The starting design is a 91-residue, three-helix minibinder against the urease accessory protein UreF from Myxococcia. All structures and binding outcomes here come from modeled complexes, not from measurement.

Target: MGSAWRVLQLADSGFPTGGFAHSGGLEAAVQQGEVREREGLERFVRELMWQTGHGALPLLGAAWREPSTLGALDARADAFITNHVANRASRTQGRAFLDTCARIFPGPVGPLRQAAREAGVRYHHAPLFGAVLRVLDVELSDARQLLLSLTLRGALSAAVRMGIVGTHESHQMQNRCAPLLDSVLETCAGLGVESLAQTSPLMDLLGSTHDRLYSRLFLS

Starting design: GGDDDDDDDEFDAMFVIFEILRIIVRRLAKKAKDGDEPKKELVKEALKLVPELLKEFLKAAKKTSDDDDFVDFVEDAADEEIDLVRKLIKS

This is the structural model for those sequences.
Amino acid sequence: MGSAWRVLQLADSGFPTGGFAHSGGLEAAVQQGEVREREGLERFVRELMWQTGHGALPLLGAAWREPSTLGALDARADAFITNHVANRASRTQGRAFLDTCARIFPGPVGPLRQAAREAGVRYHHAPLFGAVLRVLDVELSDARQLLLSLTLRGALSAAVRMGIVGTHESHQMQNRCAPLLDSVLETCAGLGVESLAQTSPLMDLLGSTHDRLYSRLFLS
Amino acid sequence: GGDDDDDDDEFDAMFVIFEILRIIVRRLAKKAKDGDEPKKELVKEALKLVPELLKEFLKAAKKTSDDDDFVDFVEDAADEEIDLVRKLIKS
């Protein structure tokens, strides 16, 4: 890990943080030549936000509304994410999120973690995110907004680490993405799990090549 | 994945949890300013969580970096967040 680079990210309170483990497919897209510079990154981010709106947000919402259905929603996520790399990333991130939340908030999250274990879930991130935030009494609108913001910041942080953009440029791009995030939130607000859709098949395909990359900074 | 890969996932999870805490505390502070009578007890419960999250966040940061300056920065940033929360509750 580039510890000095990481310190600079945290020192700038408006700078994207997170995205240390996973690039969301960005690293593969960069190495395959599909993302080289700012314009390519902007296209990647736009597609990532819309995909999140049609995949993660409906799963988050359903789990938030009825955490008792987590097992079924986890199975739905497992079937929806056919890309092996993305499926594994969803499960490793979901497991770490749930375990850490249960350690920090054992009262509200402990029972949820036990129920997930008893249901035999694969720990997909989006349904777990919804269920956990529900038991922590976070409003659905805040949870949806947070997931998109974290996904955006993770991608931009990964872009800085790969040298595609500088820190200042990343911050400007994050600010310019606010209308995009609003559009995704509004357009996708009513989507349920019956409306799950793959909206970025080329980027999904590129991300699936991640394990074959010559060198890697990220797990995905 | 090696041990470092697990640490990166844990750091990302702790960052998310820190953001969740910020949301919870801001809502409690808003209720306090709006004159909600039960809010003092809720604020106390939220403030009890802040030191624990700071400890876990610092632990995750130490796992991802050997840099003492980075660790000190994380501690300073966390202290500033606590101060902001306390000021919001008072105002």
């Amino acid at each position: 890990m580039g510890s000095a680079w990481r310190v600079l990210q945290l020192a700038d309170s408006g700078f994207p943080t997170g995205g240390f483990a996973h690039s969301g497919g960005l690293e593969a897209a960069v190495q395959q030549g599909e993302v080289r510079e700012r314009e390519g990154l902007e296209r990647f981010v736009r597609e990532l936000m819309w995909q999140t709106g049609h995949g993660a947000l409906p799963l988050l919402g359903a789990a938030w509304r009825e955490p008792s259905t987590l097992g079924a929603l986890d199975a739905r996520a497992d079937a929806f994410i056919t890309n092996h790399v993305a499926n594994r990333a969803s499960r490793t991130q979901g497991r770490a999120f749930l375990d850490t939340c249960a350690r920090i908030f054992p009262g509200p999250v402990g029972p949820l973690r036990q129920a997930a274990r008893e249901a035999g879930v694969r720990y997909h991130h989006a349904p777990l995110f919804g269920a956990v935030l529900r038991v922590l009494d976070v409003e659905l609108s805040d949870a949806r907004q947070l997931l998109l913001s974290l996904t955006l910041r993770g991608a931009l942080s990964a872009a800085v680490r790969m040298g595609i953009v500088g820190t200042h440029e990343s911050h400007q791009m994050q600010n310019r993405c606010a209308p995009l995030l609003d559009s995704v939130l509004e357009t996708c607000a009513g989507l349920g799990v019956e409306s799950l859709a793959q909206t970025s098949p080329l980027m999904d395909l590129l991300g699936s090549t991640h394990d074959r990359l010559y060198s890697r900074l990220f797990l995905s | 994945g090696g041990d470092d890969d697990d640490d990166d996932d844990e750091f990302d999870a702790m960052f998310v949890i820190f953001e969740i805490l910020r949301i919870i505390v801001r809502r409690l502070a808003k209720k306090a300013k709006d004159g909600d009578e039960p809010k003092k007890e809720l604020v106390k419960e939220a403030l009890k969580l802040v030191p624990e999250l700071l400890k876990e966040f610092l632990k995750a940061a130490k796992k991802t970096s050997d840099d003492d300056d980075f660790v000190d920065f994380v501690e300073d940033a966390a202290d500033e967040e606590i101060d902001l929360v306390r000021k919001l509750i008072k105002s």

The binder's first helix makes most of the contacts. Its acidic beginning meets the target's Gly19–His22 loop, while its Val16, Ile17 and Ile20 lie against a hydrophobic patch that includes target Phe97, Ile104, Phe105 and Leu133. The second helix reaches target Arg103–Phe105. Each step modifies the working design, the best so far.

## Step 1: E10K, D12E

Relative to the starting design, E10K with D12E makes the predicted interaction weaker, and both are dropped. No reliable pose emerges. Lysine probably repels target Arg103, the former salt-bridge partner of binder Glu10, and lengthening binder Asp12 may spoil its hydrogen bonds to the target's Gly19–Ala21 backbone.

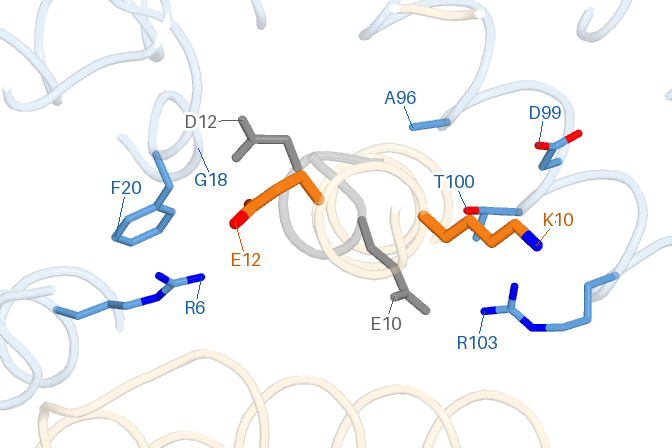
D12E and E10K overlaid on the earlier pose near target Phe20 and Arg103, with old side chains gray, new ones orange and target residues blue. The close-ups each come from a single predicted structure, whose polar contacts are dashed; some don't hold up in repeat predictions, and the text doesn't count them.

## Step 2: E19L, L53Y

E19L and L53Y on this target: a probable improvement, and both are kept. Binder position 19 trades a salt bridge with target Arg153 for contact with target Leu8, Leu10 and Leu146, surroundings that suit leucine. Binder Tyr53 stays against target Ile104. The pose also shifts, blurring the cause.

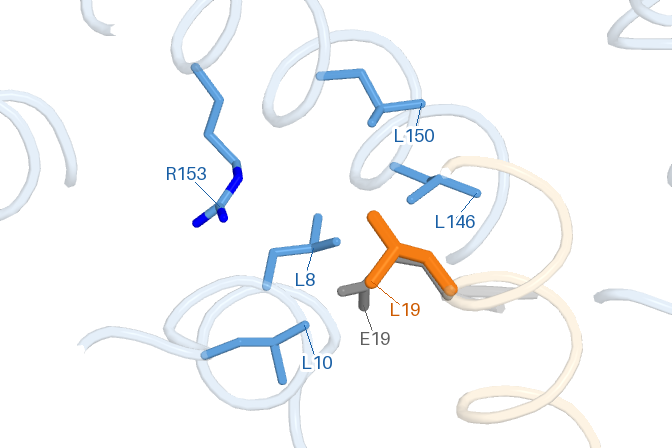
E19L with target Leu8, Leu10, Leu146 and Arg153.

## Step 3: D12S, I17A

For the D12S, I17A variant, the computed verdict is an improved binder, which becomes the working design. Binder Ser12 hydrogen-bonds to the backbone of target Gly19 rather than Ala21, perhaps at a lower desolvation cost than aspartate. Binder Ala17 only grazes the patch isoleucine covered, while binder Ile24 gains target Phe105 and Leu136.

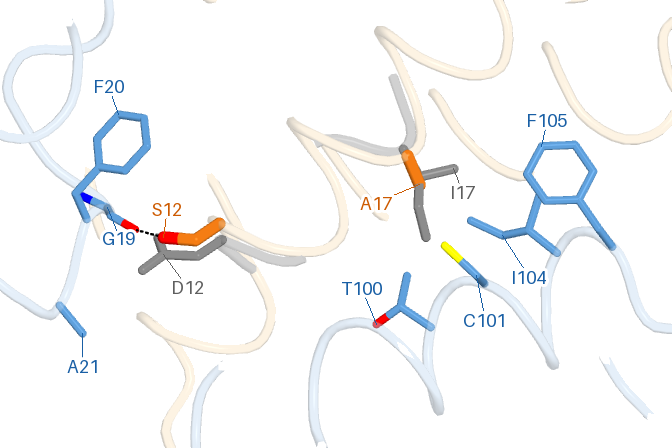
I17A and D12S with target Gly19, Ala21, Thr100 and Phe105.

## Step 4: D8N, F11Y, F15Y, S65D

Modeling suggests that D8N, F11Y, F15Y and S65D together loosen binding greatly, so none is kept. Binder Phe11 and Phe15 both rested on target Pro16, where added hydroxyls may lack room or partners. Without a dependable pose, this remains conjecture.

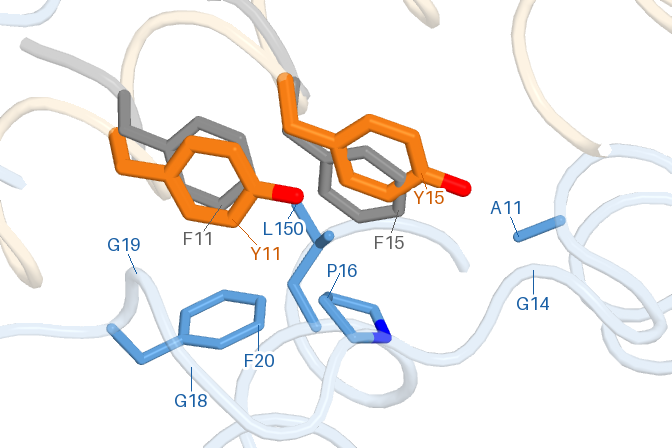
F15Y and F11Y overlaid on the earlier pose near target Pro16 and Phe20.

## Step 5: M14A, V25I

The M14A and V25I substitutions sharply reduce predicted affinity and are discarded. The variant finds no reliable pose. Binder Met14 only brushed target Thr100 and Arg103, and binder Val25 had no lasting contact, so the interface does not explain the loss.

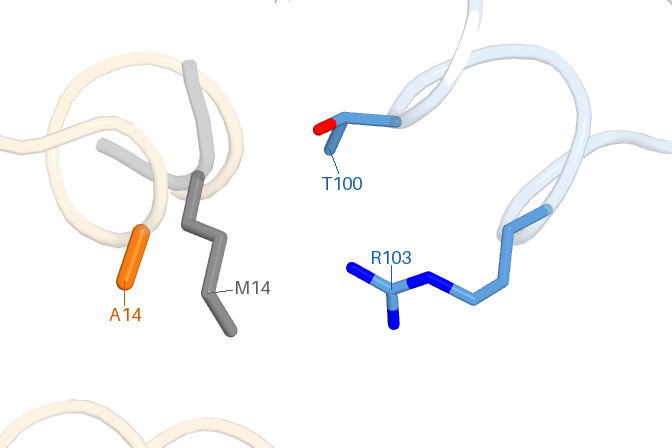
M14A overlaid on the earlier pose near target Thr100 and Arg103.

## Step 6: D8E, D9N, F11H, I20T

If we introduce D8E, D9N, F11H and I20T, we expect much looser binding, so the working design stands. No convincing pose forms. One plausible cause is the small, polar threonine replacing binder Ile20, which lay against hydrophobic target Phe97 and Leu133.

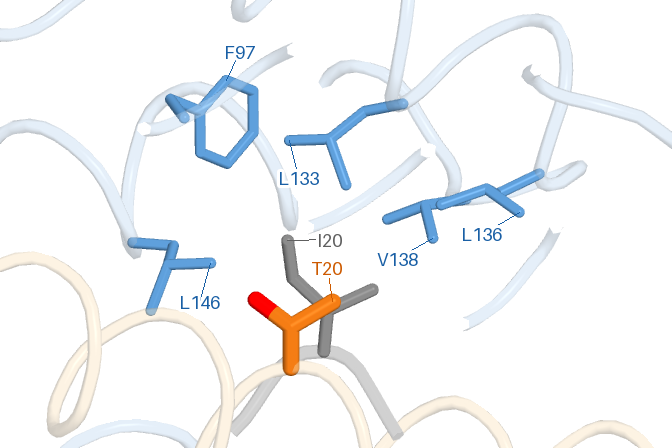
I20T overlaid on the earlier pose near target Phe97 and Leu133.

## Step 7: F15L, R27N, A60L, F70I

Relative to the working design, F15L, R27N, A60L and F70I make the predicted interaction stronger, and all are kept. Binder Leu15 moves from target Pro16 and Phe20 to target Phe15, while binder Ile70 retains target Pro16. Smaller hydrophobic side chains may fit better here. The gain comes despite losing binder Arg27's salt bridge to target Glu139.

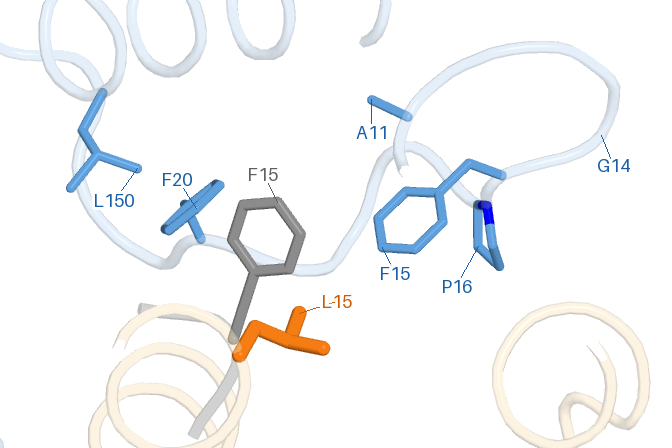
F15L with target Phe15, Pro16 and Phe20.

## Step 8: Y53S, D67K

Y53S and D67K on this target: a probable impairment, and neither is kept. Binder Ser53 adds a hydrogen bond to target Ile104's backbone and touches target Phe105, but presumably covers less hydrophobic surface than tyrosine. Binder position 67 has no lasting contact in either form.

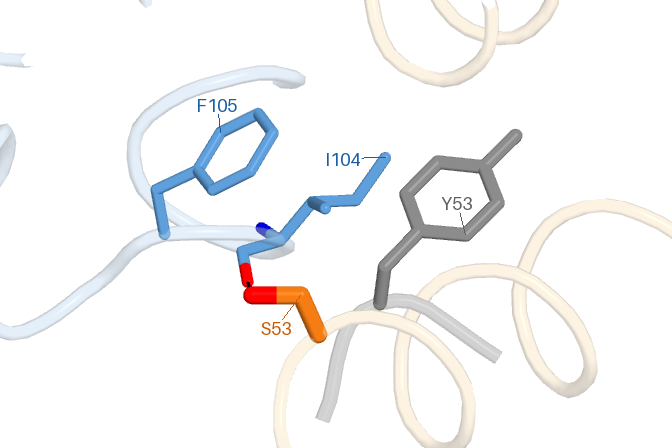
Y53S near target Ile104 and Phe105, with the old binder overlaid on the new pose.

## Step 9: A13K, L21F, A77S, E80L

For the A13K, L21F, A77S, E80L variant, the computed verdict is a severely impaired binder, which is set aside. No pose can be trusted. Binder Ala13 sat against target Ala96 and Thr100, probably leaving little room for lysine, and phenylalanine at binder position 21 may crowd target Phe105.

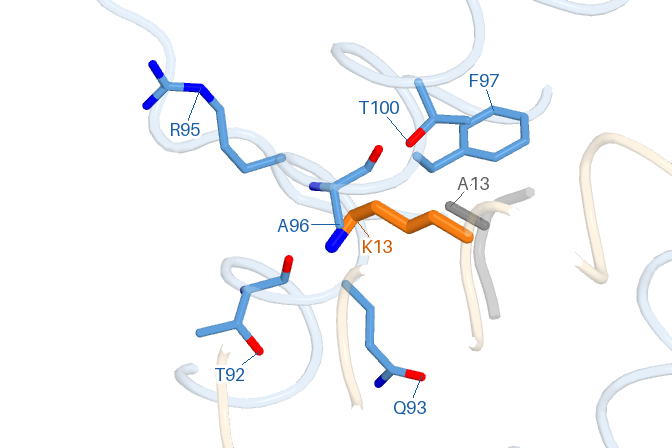
A13K overlaid on the earlier pose near target Ala96 and Thr100.

## Step 10: A17L, R22I, L49W, Y53W

Modeling suggests that A17L, R22I, L49W and Y53W loosen binding greatly, and they are dropped. Binder Leu17 presses on target Thr100, Cys101 and Ile104, but the pose shifts, and binder Trp49 loses target Phe105. The hydrogen bond from binder Asp9 to target His22 also disappears. The combined bulk may displace the helices.

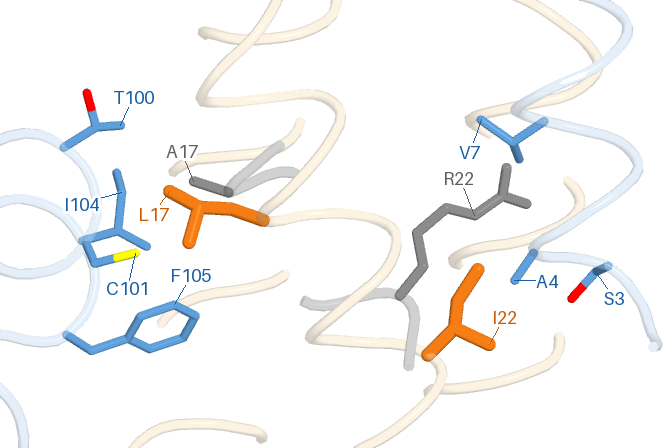
A17L and R22I with target Ala4, Thr100, Cys101 and Ile104.

## Step 11: I20M, I24R, R26Y, F73L

The I20M, I24R, R26Y and F73L substitutions sharply reduce predicted affinity and are discarded. No reliable pose remains. Arginine at binder position 24 would bring charge beside target Phe105, Leu136 and Val138, and methionine may fit target Phe97 less snugly than binder Ile20 does.

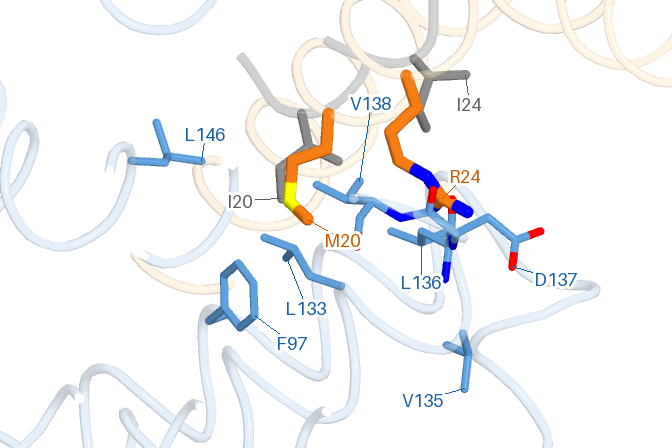
I20M and I24R overlaid on the earlier pose near target Phe97, Leu133 and Leu136.

## Step 12: E10T, K63E, E80K

If we introduce E10T, K63E and E80K, we expect tighter binding, and all three carry forward. Target Arg103 loses its salt bridge with binder position 10 but gains one with binder Glu63. Replacing lysine with an acid near this arginine plausibly helps. Binder Lys80 stays clear of the target.

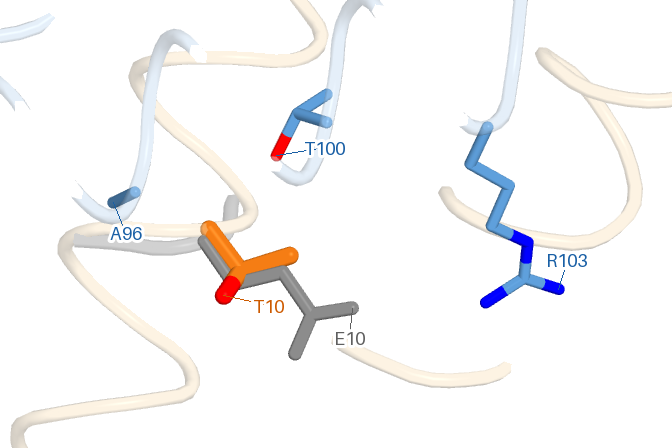
E10T with target Ala96, Thr100 and Arg103.

## Step 13: D9L, F11L, R22E, V74S

Relative to the working design, D9L, F11L, R22E and V74S make the predicted interaction stronger, and all are kept. Binder Leu9 gives up aspartate's hydrogen bond to target His22 and settles against target Ala21 and Thr92, perhaps burying more nonpolar surface. Binder Leu11 leaves target Phe20, and binder Glu22 and Leu19 reach target Val7.

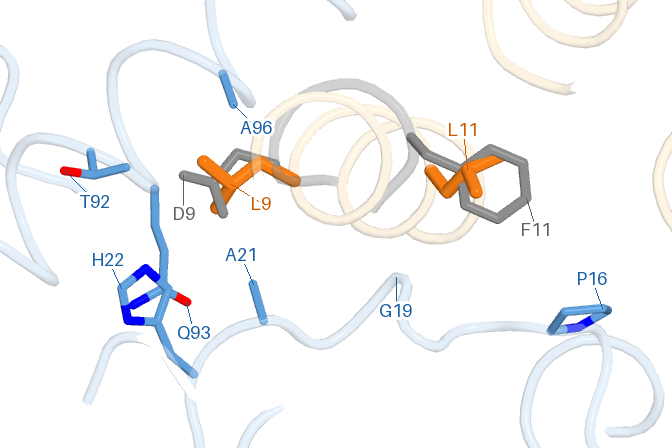
D9L and F11L with target Pro16, Ala21, His22 and Thr92.

## Step 14: M14A, I24M, G35A, F73G

M14A, I24M, G35A and F73G on this target: a probable improvement, and all carry forward. Flexible binder Met24 spans target Phe105 and Leu136, where isoleucine held only the latter, which may offset binder Phe73's lost packing on target Leu10 and Phe15. M14A also appeared in step 5, so that loss probably reflected V25I or the earlier background.

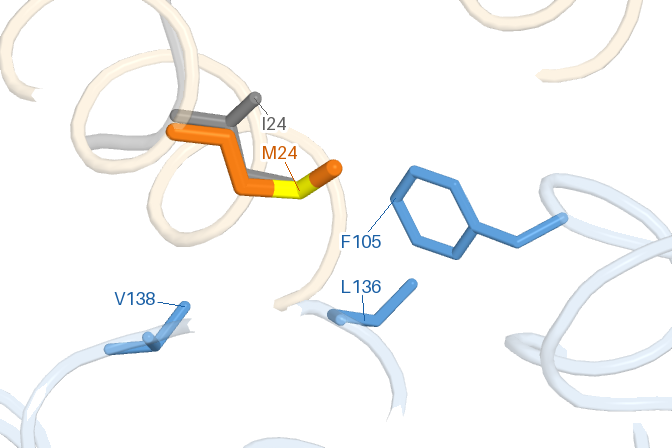
I24M with target Phe105, Leu136 and Val138.

## Step 15: G1Y, L21M, K80V, L84F

For the G1Y, L21M, K80V, L84F variant, the computed verdict is a roughly equivalent binder, so the working design stands. Binder Met21 meets target Phe105 as leucine did, consistent with their similar size and hydrophobicity. The other new residues make no lasting target contact.

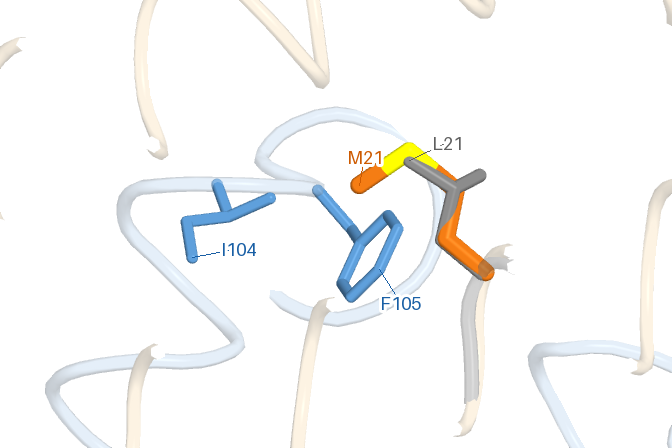
L21M with target Ile104 and Phe105.

## Step 16: F18Y, E56P

Modeling suggests that F18Y with E56P loosens binding greatly, and both are dropped. No credible pose forms. Proline cannot reproduce binder Glu56's salt bridge with target Arg103 and may kink the second helix. Binder Tyr18 also adds a hydroxyl where phenylalanine met target Ala4.

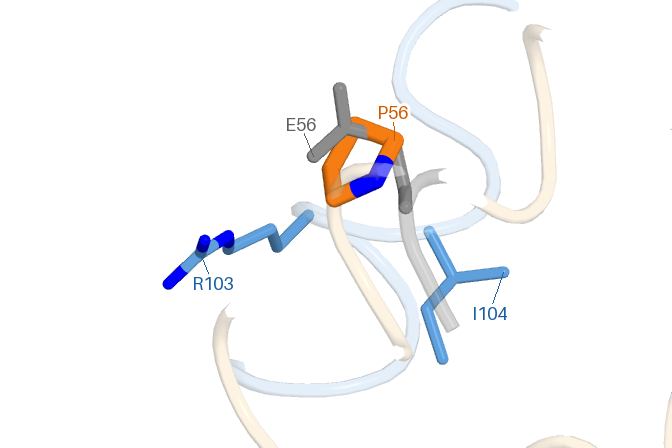
E56P overlaid on the earlier pose near target Arg103 and Ile104.

## Step 17: D8A, E22F, S74A, E81Y

The D8A, E22F, S74A and E81Y substitutions reduce predicted affinity and are discarded. Binder Phe22 loses glutamate's hydrogen bond to target Ala4's backbone with no steady replacement, and binder Ala8 slips off target Gly18. Either loss could contribute.

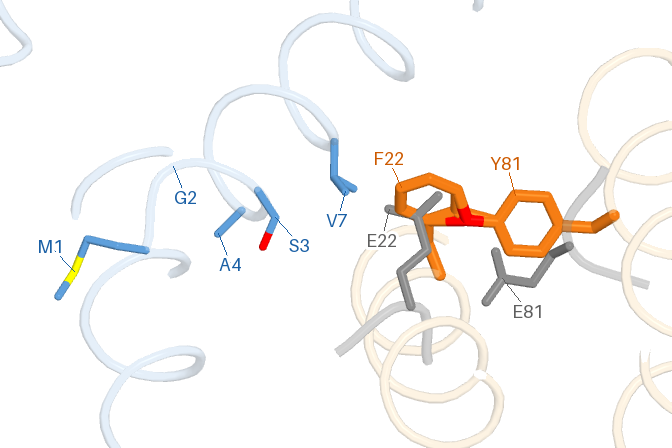
E22F and E81Y with target Ser3, Ala4 and Val7.

## Step 18: A14E, L19F, I20A, Y53Q

If we introduce A14E, L19F, I20A and Y53Q, we expect much looser binding, so none is kept. No dependable pose emerges. Binder Ala20 probably leaves a gap beside target Phe97 and Leu133, binder Phe19 may crowd target Ala4 and Trp5, and binder Gln53 offers target Ile104 less hydrophobic cover.

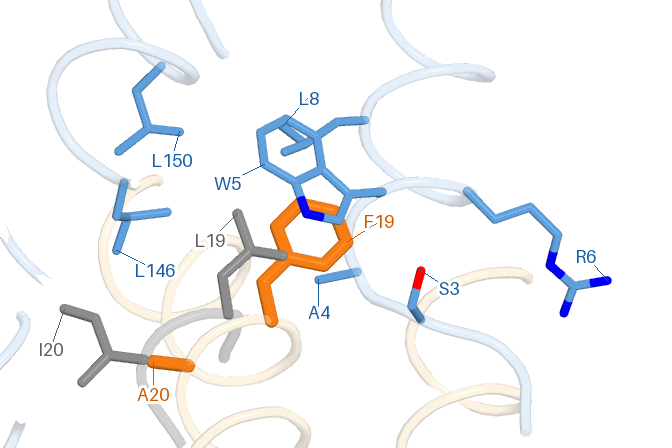
L19F and I20A overlaid on the earlier pose near target Ala4, Trp5 and Leu146.

## The resulting design

The best design comes from step 14. Its interface is modeled with confidence, and its predicted binding is far better than the starting design's.

Final design: GGDDDDDDLTLSAALVAFLILEIMVRNLAKKAKDADEPKKELVKEALKLVPEYLKEFLKLAKETSDDDDIVDGSEDAADKEIDLVRKLIKS

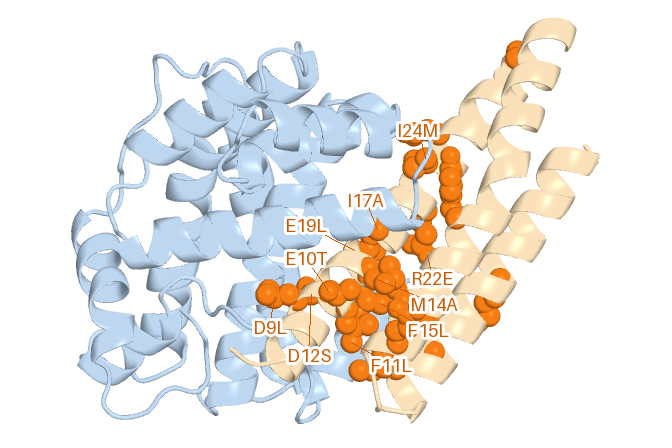
The final complex, with the target pale blue, the binder pale orange and side chains that differ from the start as orange spheres.

Because substitutions came in groups, individual preferences are inferences. The predictions favor a hydrophobic face on the binder's first helix: Val16 and Ile20 against target Phe97, Leu21 and Met24 against target Phe105, and Leu15 and Leu19 against the target's N-terminal helix. Small residues suit binder positions 13 and 17, near target Thr100, and binder Leu9 suits target Ala21 and Thr92.

Around this core, the models favor binder Ser12 and Glu22 hydrogen-bonding to the target backbone, binder Tyr53 and Leu60 covering target Ile104, and binder Glu56 and Glu63 pairing with target Arg103. They disfavor the variants that replace binder Ile20, put charge at binder position 13 or 24, place lysine at binder position 10, or interrupt the second helix with proline.